# Minibinder design against Arabidopsis actin-depolymerizing factor 12

The target was actin-depolymerizing factor 12 from Arabidopsis thaliana: MANAASGMAVEDECKLKFLELKAKRNYRFIIFRIDGQQVVVEKLGSPQENYDDFTNYLPPNECRYAVYDFDFTTAENIQKSKIFFIAWSPDSSRVRMKMVYASSKDRFKRELDGIQVELQATDPSEMSLDIIKSRAL

The starting minibinder was: SKSSDYSSRDVRIIKKFLRELYDEIKSGGSGSHVDLEEMEEVREYVDDFFKNNGVDEDDKQEIKRLVRSIMRLLEERQ

In silico complex, binder last:
């Protein structure tokens, strides 16, 4: 099913762990990696980890997809959260990798129902906490 | 119908990616670290993509032309 020869597959664990994050809020983030012809879970971030912990797991020269469960307070002092999808594509990544991640992104996102904000980043400054906060509002 | 829509979208993304890469290499931008070995990897991926997806012949030829154009730029740069 997900491993059809016509495109990038999504390993079942990706969908299951995302559903778990959404329903139970038991992961702060999930990092996904393309491994051959499928997207797989690489890292599950605990609720005790913060945004700096998350960004430190992103390799400086390889692409990843990630989701981050971002908690914030509105100007009206209302606690909210939004689930971010982050496409990490550093400039020093191999070209084939950048192209594969770019062209596979929409297929992968379709498996992750409930993404609220999408961000594309080629270096840490494009996904700074200030940018995350401004996109959440 | 959704799989057809995603194939067309993937094709548009691949074209856009290759056009932008060409422009970056031609202008000497930050993405100009690309070499011929990497472009061979790209060509192989594109060929596999065509085998496994329903891609219009005009789109195949345009993508192949873009890849070749990038490789020519790199050969001139050496």
């Amino acid at each position: 099913m997900a491993n059809a020869a016509s495109g990038m597959a999504v390993e079942d664990e990706c969908k299951l762990k995302f559903l778990e994050l959404k329903a139970k809020r038991n992961y702060r983030f999930i990092i996904f990696r393309i491994d051959g012809q499928q997207v797989v879970v690489e890292k599950l971030g605990s609720p005790q980890e913060n945004y700096d912990d998350f960004t430190n797991y992103l390799p400086p020269n390889e692409c990843r997809y990630a989701v981050y469960d971002f908690d914030f307070t509105t100007a009206e002092n209302i606690q909210k959260s939004k689930i971010f999808f982050i496409a990490w594509s550093p400039d020093s990544s191999r070209v084939r990798m950048k192209m594969v991640y770019a062209s596979s992104k929409d297929r992968f996102k379709r498996e992750l129902d409930g993404i609220q904000v999408e961000l594309q980043a080629t270096d840490p400054s494009e996904m700074s906490l200030d940018i995350i906060k401004s996109r959440a509002l | 119908s959704k799989s057809s829509d995603y194939s067309s979208r993937d094709v548009r993304i691949i074209k856009k990616f290759l056009r932008e890469l060409y422009d970056e290499i031609k202008s000497g931008g930050s993405g100009s670290h690309v070499d011929l070995e990497e472009m061979e990897e790209v060509r192989e991926y594109v060929d596999d993509f065509f085998k496994n997806n329903g891609v219009d012949e005009d789109d195949k030829q345009e993508i192949k032309r873009l890849v070749r154009s990038i490789m020519r730029l790199l050969e001139e740069r050496q």

All structures and binding effects were predicted by evaluating computer-generated interfaces, and none was measured.

## The two binder helices and the loop between them

The first candidate combined I13V, F17V, V46L and N52M. Binder Ile13 lay against target Ala102 and Ser103, and Phe17 against target Val95, Lys98 and Met99. Val46 grazed target Met99, and Asn52 target Ala5 and Ser6. In predicted binding, this was a large step backward from the parent sequence. Leu46 met target Met99 and Met52 reached target Ala4, but Val13 kept only Ala102 and Val17 only Met99. Losing the broad aromatic ring may have left the hydrophobic patch poorly covered.

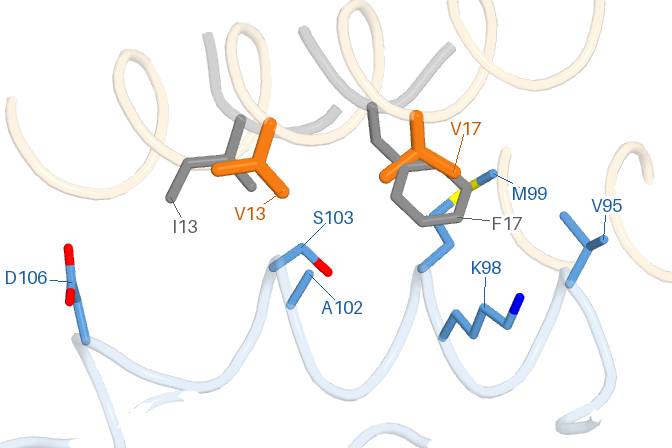
F17V and I13V near target Val95, Lys98, Met99 and Ala102, with old side chains gray, new ones orange and target residues blue. Each close-up shows one of several predicted models, with close polar atoms joined by dashes; a bond that most other predictions lack is treated as absent in the text.

Next came Y6A, I13L, L18F and E37P. Tyr6 rested on target Arg107 and Arg110, Ile13 on target Ala102 and Ser103, and Leu18 on target Met99, while Glu37 brushed target Arg94. After these edits, predicted affinity was far lower. The binder shifted: Ala6 and Pro37 had no lasting contacts, and Leu13 moved to target Gln120. Phe18 touched target Met99, but Phe17 no longer did, suggesting that the reshaped helix fitted its original site poorly.

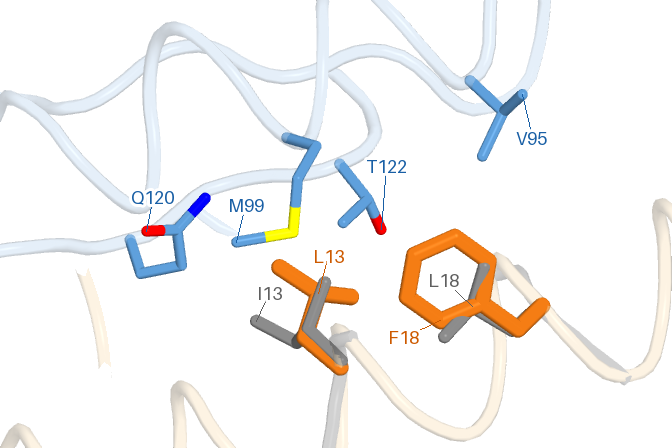
I13L and L18F near target Met99 and Gln120, with the parent binder overlaid.

Y6L and E38H replaced the tyrosine against target Arg107 and Arg110 and a glutamate that touched target Arg94 and hydrogen-bonded to the target's Val95 backbone. Computed binding fell sharply. No reliable bound arrangement emerged, though histidine plausibly made a poor substitute for an acid beside arginine.

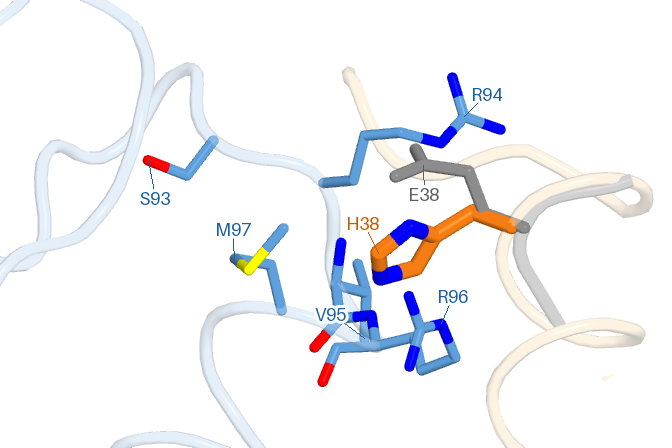
E38H near target Arg94 and Val95, overlaid on the parent pose.

H33N and E41K changed a loop histidine hydrogen-bonded to the target's Asp91 backbone and a glutamate that formed a salt bridge with target Arg94 and leaned on target Arg96. Put simply, the binder was predicted to stick far less tightly. Its placement was uncertain, but a lysine facing these arginines would be expected to repel them.

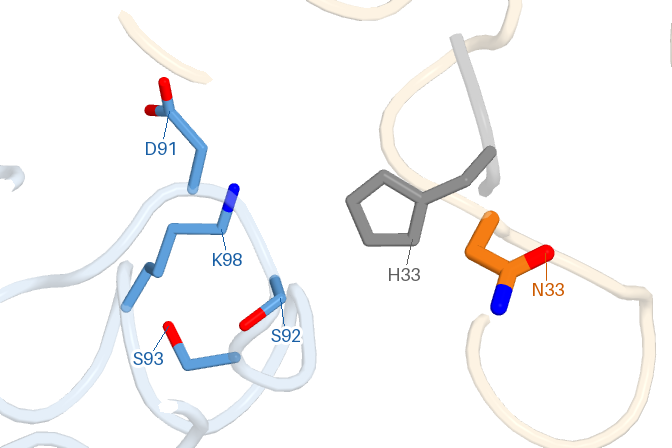
H33N near target Asp91 and Ser92.

Another candidate carried D10Y, I14M, E41I and V42I. Asp10 and Glu41 paired with target Arg107 and Arg94, respectively; Ile14 touched target Met99, and Val42 target Val95, Arg96 and Met99. This variant bound much worse in the model. It had no dependable pose, perhaps because both acids were removed from a positively charged site.

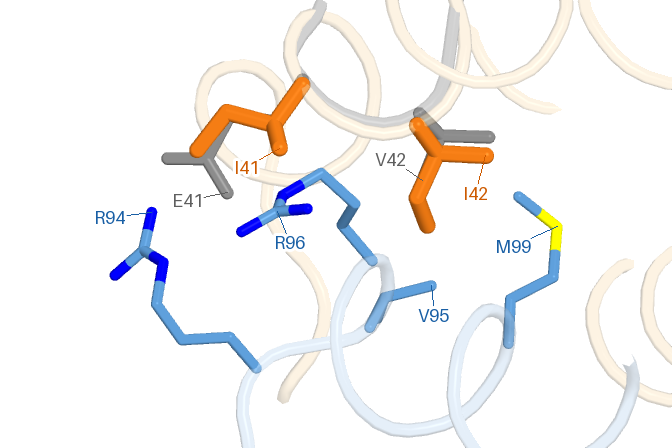
V42I and E41I near target Arg94, Arg96 and Met99, overlaid on the parent pose.

## The first binder helix and target residues 102 to 110

S3E, Y6L, D10E and G31K came together. Ser3 and Gly31 had no stable target contacts, Tyr6 lay on target Arg107 and Arg110, and Asp10 paired with that same Arg107. In predicted binding, this was an improvement, and it became the parent sequence. Glu3 hydrogen-bonded to target Ser6 and joined Glu10 in pairing with target Arg107. Leu6 touched target Asp106 as well as Arg107 and Arg110, and Lys31 reached target Asp91. The added charge pairing may have helped. Y6L had also appeared with E38H, which cast more suspicion on that histidine.

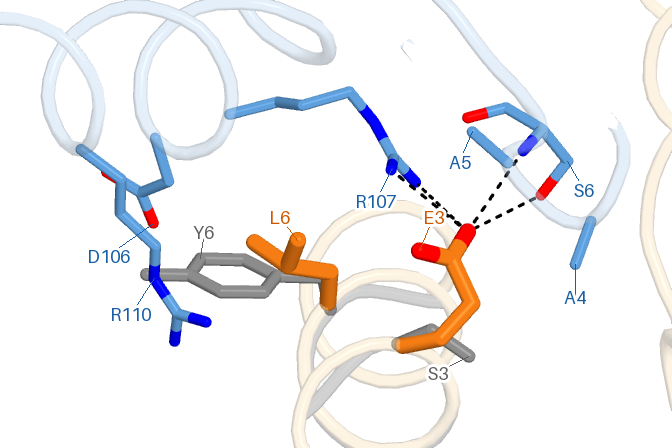
Y6L and S3E near target Ser6, Asp106, Arg107 and Arg110.

L6I, R9N, I13W and F17L followed. Leu6 covered target Asp106, Arg107 and Arg110, and Arg9 formed a salt bridge with that Asp106. Ile13 and Phe17 covered the target helix from Val95 to Ser103. Afterward, computed affinity was much lower. Ile6 kept only target Arg110, Asn9 offered target Asp106 just a hydrogen bond, Trp13 lost target Ser103, and Leu17 lost target Val95. Poorer packing along the helix was a likely cause.

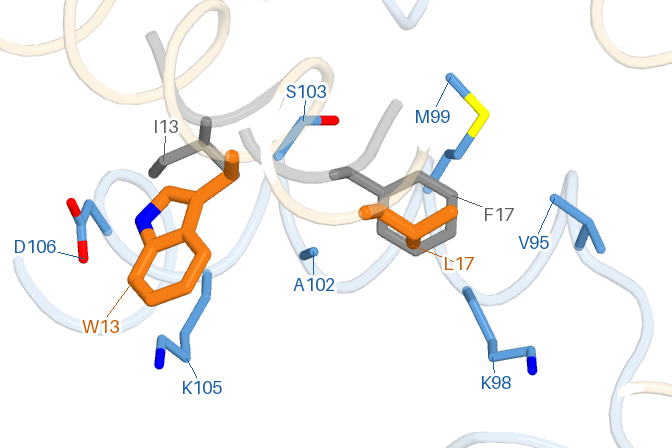
F17L and I13W near target Val95, Met99, Ala102 and Ser103.

I13V and D48M altered the isoleucine against target Ala102 and Ser103 and an aspartate with no regular target partner. Predicted binding went up, and both edits entered the parent sequence. Val13 kept its predecessor's contacts, apparently fitting this close approach between helices, while Met48 reached target Gln37 with its flexible chain. Neither edit was isolated, but valine's success here suggested that it was not the main problem in the first candidate.

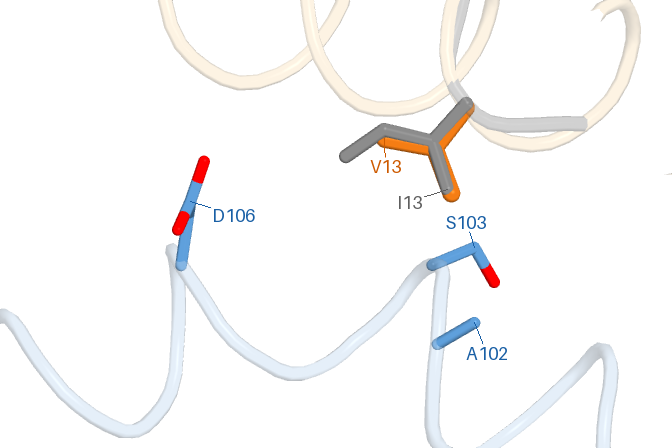
I13V near target Ala102 and Ser103.

## The contacts around target residues 91 to 99

The next candidate held L6P, S7V, E38Q and V42A. Leu6 lay across target Asp106, Arg107 and Arg110, with Ser7 grazing Arg107. Glu38 paired with target Arg94 and hydrogen-bonded to the target's Val95 backbone, while Val42 touched target Val95, Arg96 and Met99. The binder was expected to stick about as before, and the parent stayed. Pro6, Val7 and Ala42 made only faint contact, and Gln38 kept the hydrogen bond without the salt bridge. New contacts, binder Leu21 with target Val95 and binder Glu44 with target Arg96, may have offset the losses.

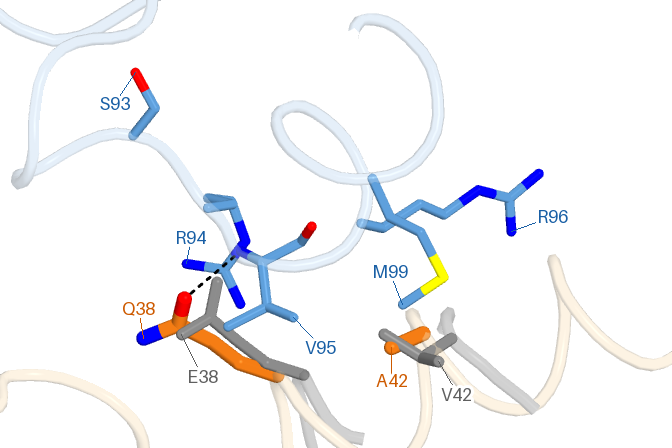
E38Q and V42A near target Arg94, Val95, Arg96 and Met99.

S32G and H33L edited the loop, where Ser32 skimmed target Val95 and His33 no longer had a steady partner. This variant bound about the same in the model and was not kept. Neither new residue engaged the target, suggesting that these positions contributed little.

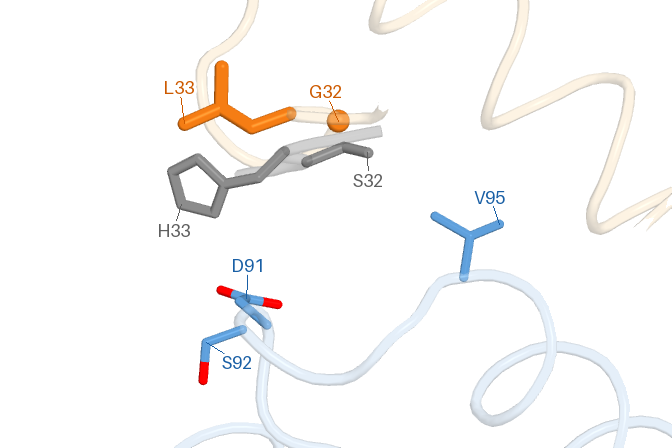
S32G and H33L near target Asp91 and Val95.

K2E and V42L replaced a lysine just reaching target Arg110 and the valine against target Val95, Arg96 and Met99. In predicted binding, this was neither a clear gain nor a loss, so the parent remained. Glu2 formed a salt bridge with target Arg110, and Leu42 kept valine's partners. The contacts did not explain why the extra charge pair brought no benefit.

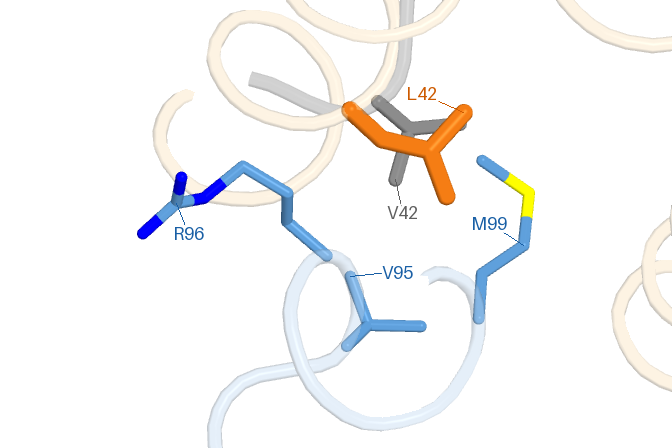
V42L near target Val95, Arg96 and Met99.

## The hydrophobic patch and its flanking arginines

L6I, E10T, L18V and E37M were tried together. Leu6 and Glu10 both engaged target Arg107, Leu18 touched target Met99, and Glu37 brushed target Arg94. After these edits, predicted affinity was far lower. No convincing pose was found. Removing the acid at position 10 or shortening Leu18 could have contributed, as could the β-branched replacements, which favor helices less than the residues they replaced.

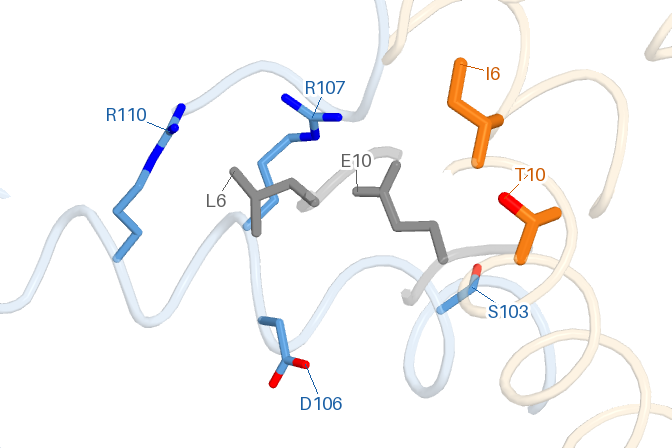
L6I and E10T near target Asp106, Arg107 and Arg110, overlaid on the parent pose.

Then came F17Y, L21F, E37D and E41D. Phe17 covered target Val95, Lys98 and Met99; Leu21 grazed target Val95, and Glu37 target Arg94; Glu41 engaged target Arg94 and Arg96. Computed binding went down. Yet Tyr17 kept phenylalanine's partners, Phe21 settled on target Val95, Asp37 still grazed target Arg94, and Asp41 retained the salt bridge. The contacts left the decline unexplained, although aspartate is a weaker helix former than glutamate.

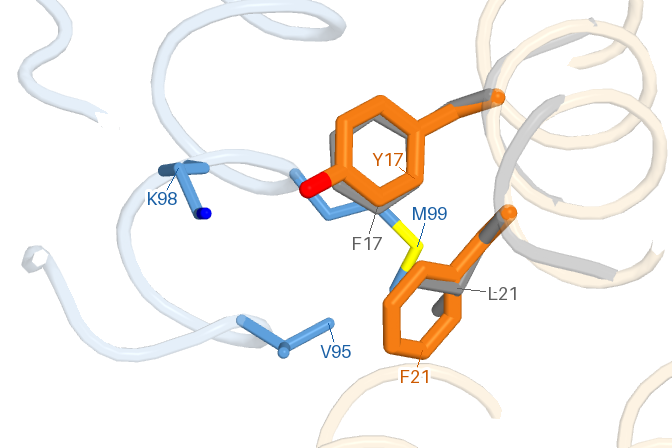
F17Y and L21F near target Val95, Lys98 and Met99.

R9M, L21K, K31R and E41Q changed the salt-bridge partners of target Asp106 (binder Arg9) and Arg94 (binder Glu41), along with Leu21 near target Val95 and Lys31 against target Asp91. Put simply, the binder was predicted to stick less tightly. Met9 and Gln41 kept contact but lost the charge pairing, Arg31 disengaged, and Lys21 sat near the like-charged target Lys98. Weaker electrostatic matching was the likely reason.

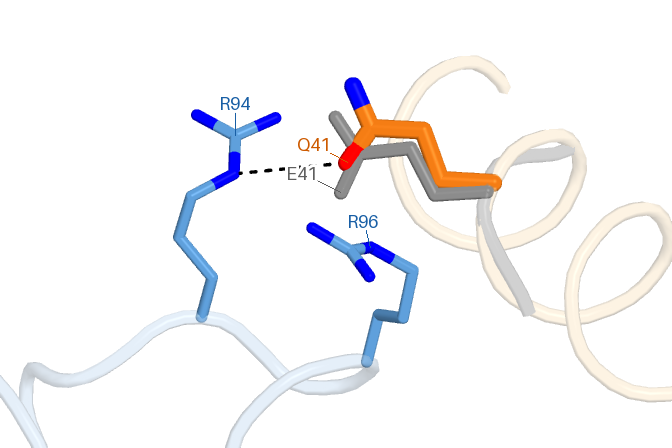
E41Q near target Arg94 and Arg96.

Another set comprised R9Y, V13K, E38V and N52F. Arg9 and Glu38 paired with target Asp106 and Arg94, respectively, Val13 fitted against target Ala102 and Ser103, and Asn52 skimmed target Ala5 and Ser6. This variant bound far worse in the model. It could not be placed reliably; lost polar contacts and a long, charged chain at position 13 were plausible causes.

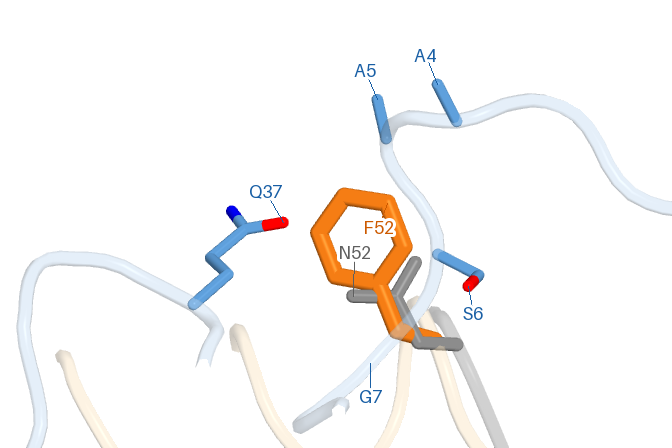
N52F near target Ala5, Ser6 and Gln37.

L6E, E10D, S32T and E38K followed. Leu6 and Glu10 met target Arg107, Ser32 grazed target Val95, and Glu38 engaged both target Arg94 and Val95. In predicted binding, this was a large step backward. Glu6 and Asp10 paired with target Arg107, but binder Glu3 and Arg9 lost their salt bridges. Thr32 touched target Val95, while Lys38 hardly reached it. The charge reversal beside target Arg94 probably hurt, and another acid near Arg107 evidently did not make up for the losses.

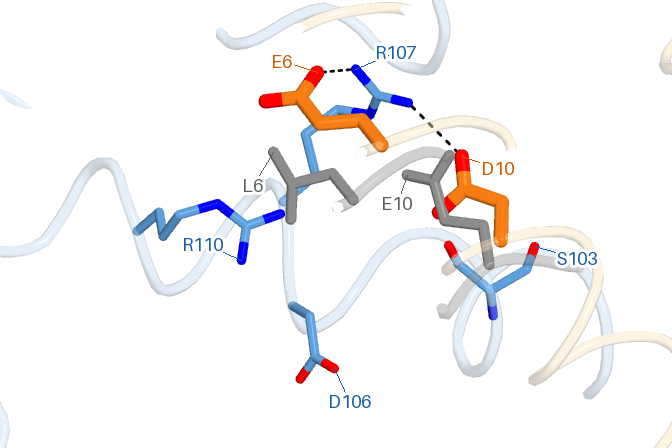
L6E and E10D near target Asp106, Arg107 and Arg110.

## The periphery of the interface

S7V, D23S, F49Y and G54V changed a serine grazing target Arg107 and residues with no persistent target contact. After these edits, predicted affinity was higher, and all were kept. Val7 still only grazed target Arg107, the others stayed clear, and binder Leu6 lost contact with target Asp106. The contacts did not explain the gain; an effect on the binder's own fold was possible.

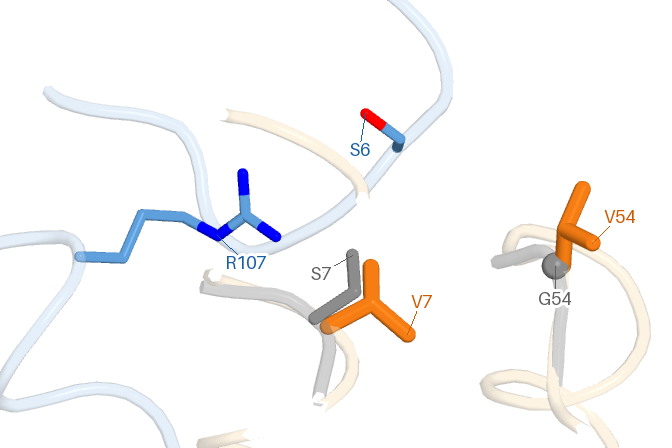
S7V and G54V with target Ser6 and Arg107.

## What the target favors

That candidate was the best overall, with a confidently modelled interface and far better predicted binding than the start: SKESDLVSREVRVIKKFLRELYSEIKSGGSKSHVDLEEMEEVREYVDMYFKNNVVDEDDKQEIKRLVRSIMRLLEERQ

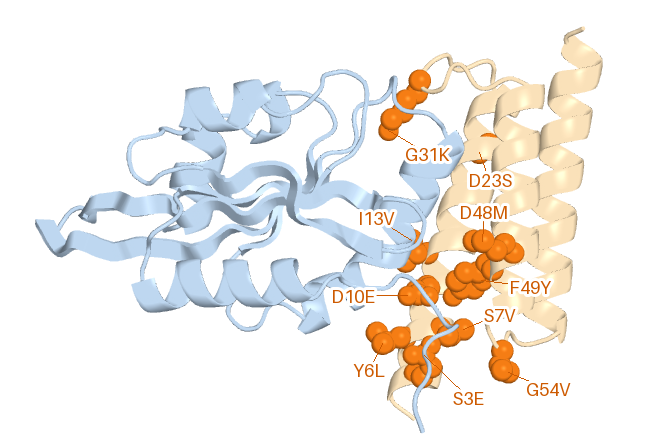
The final complex, with the target pale blue, the binder pale orange and side chains differing from the start as orange spheres.

The predictions favored a hydrophobic center over target Val95 and Met99, built from binder Ile14, Phe17, Leu18, Val34, Val42 and Tyr45. Every candidate that replaced Phe17 or Leu18 fared worse, whereas position 42 tolerated alanine or leucine. Against target Ala102 and Ser103, position 13 suited valine or isoleucine.

At the flanks, they favored binder Glu3 and Glu10 facing target Arg107, with Leu6 alongside, and Glu38 and Glu41 facing target Arg94. Glutamine, which kept the hydrogen bond to the target backbone, was tolerated at 38. Binder Arg9, Lys31 and Met48 offered outer contacts with target Asp106, Asp91 and Gln37, respectively, though Arg9 was not among the final design's main contacts.

The predictions argued against lysine at binder positions 38 or 41, loss of the acid at 10 or 41, and bulky or charged residues at 13. Because edits always came in groups, these preferences remained inferences from recurring patterns.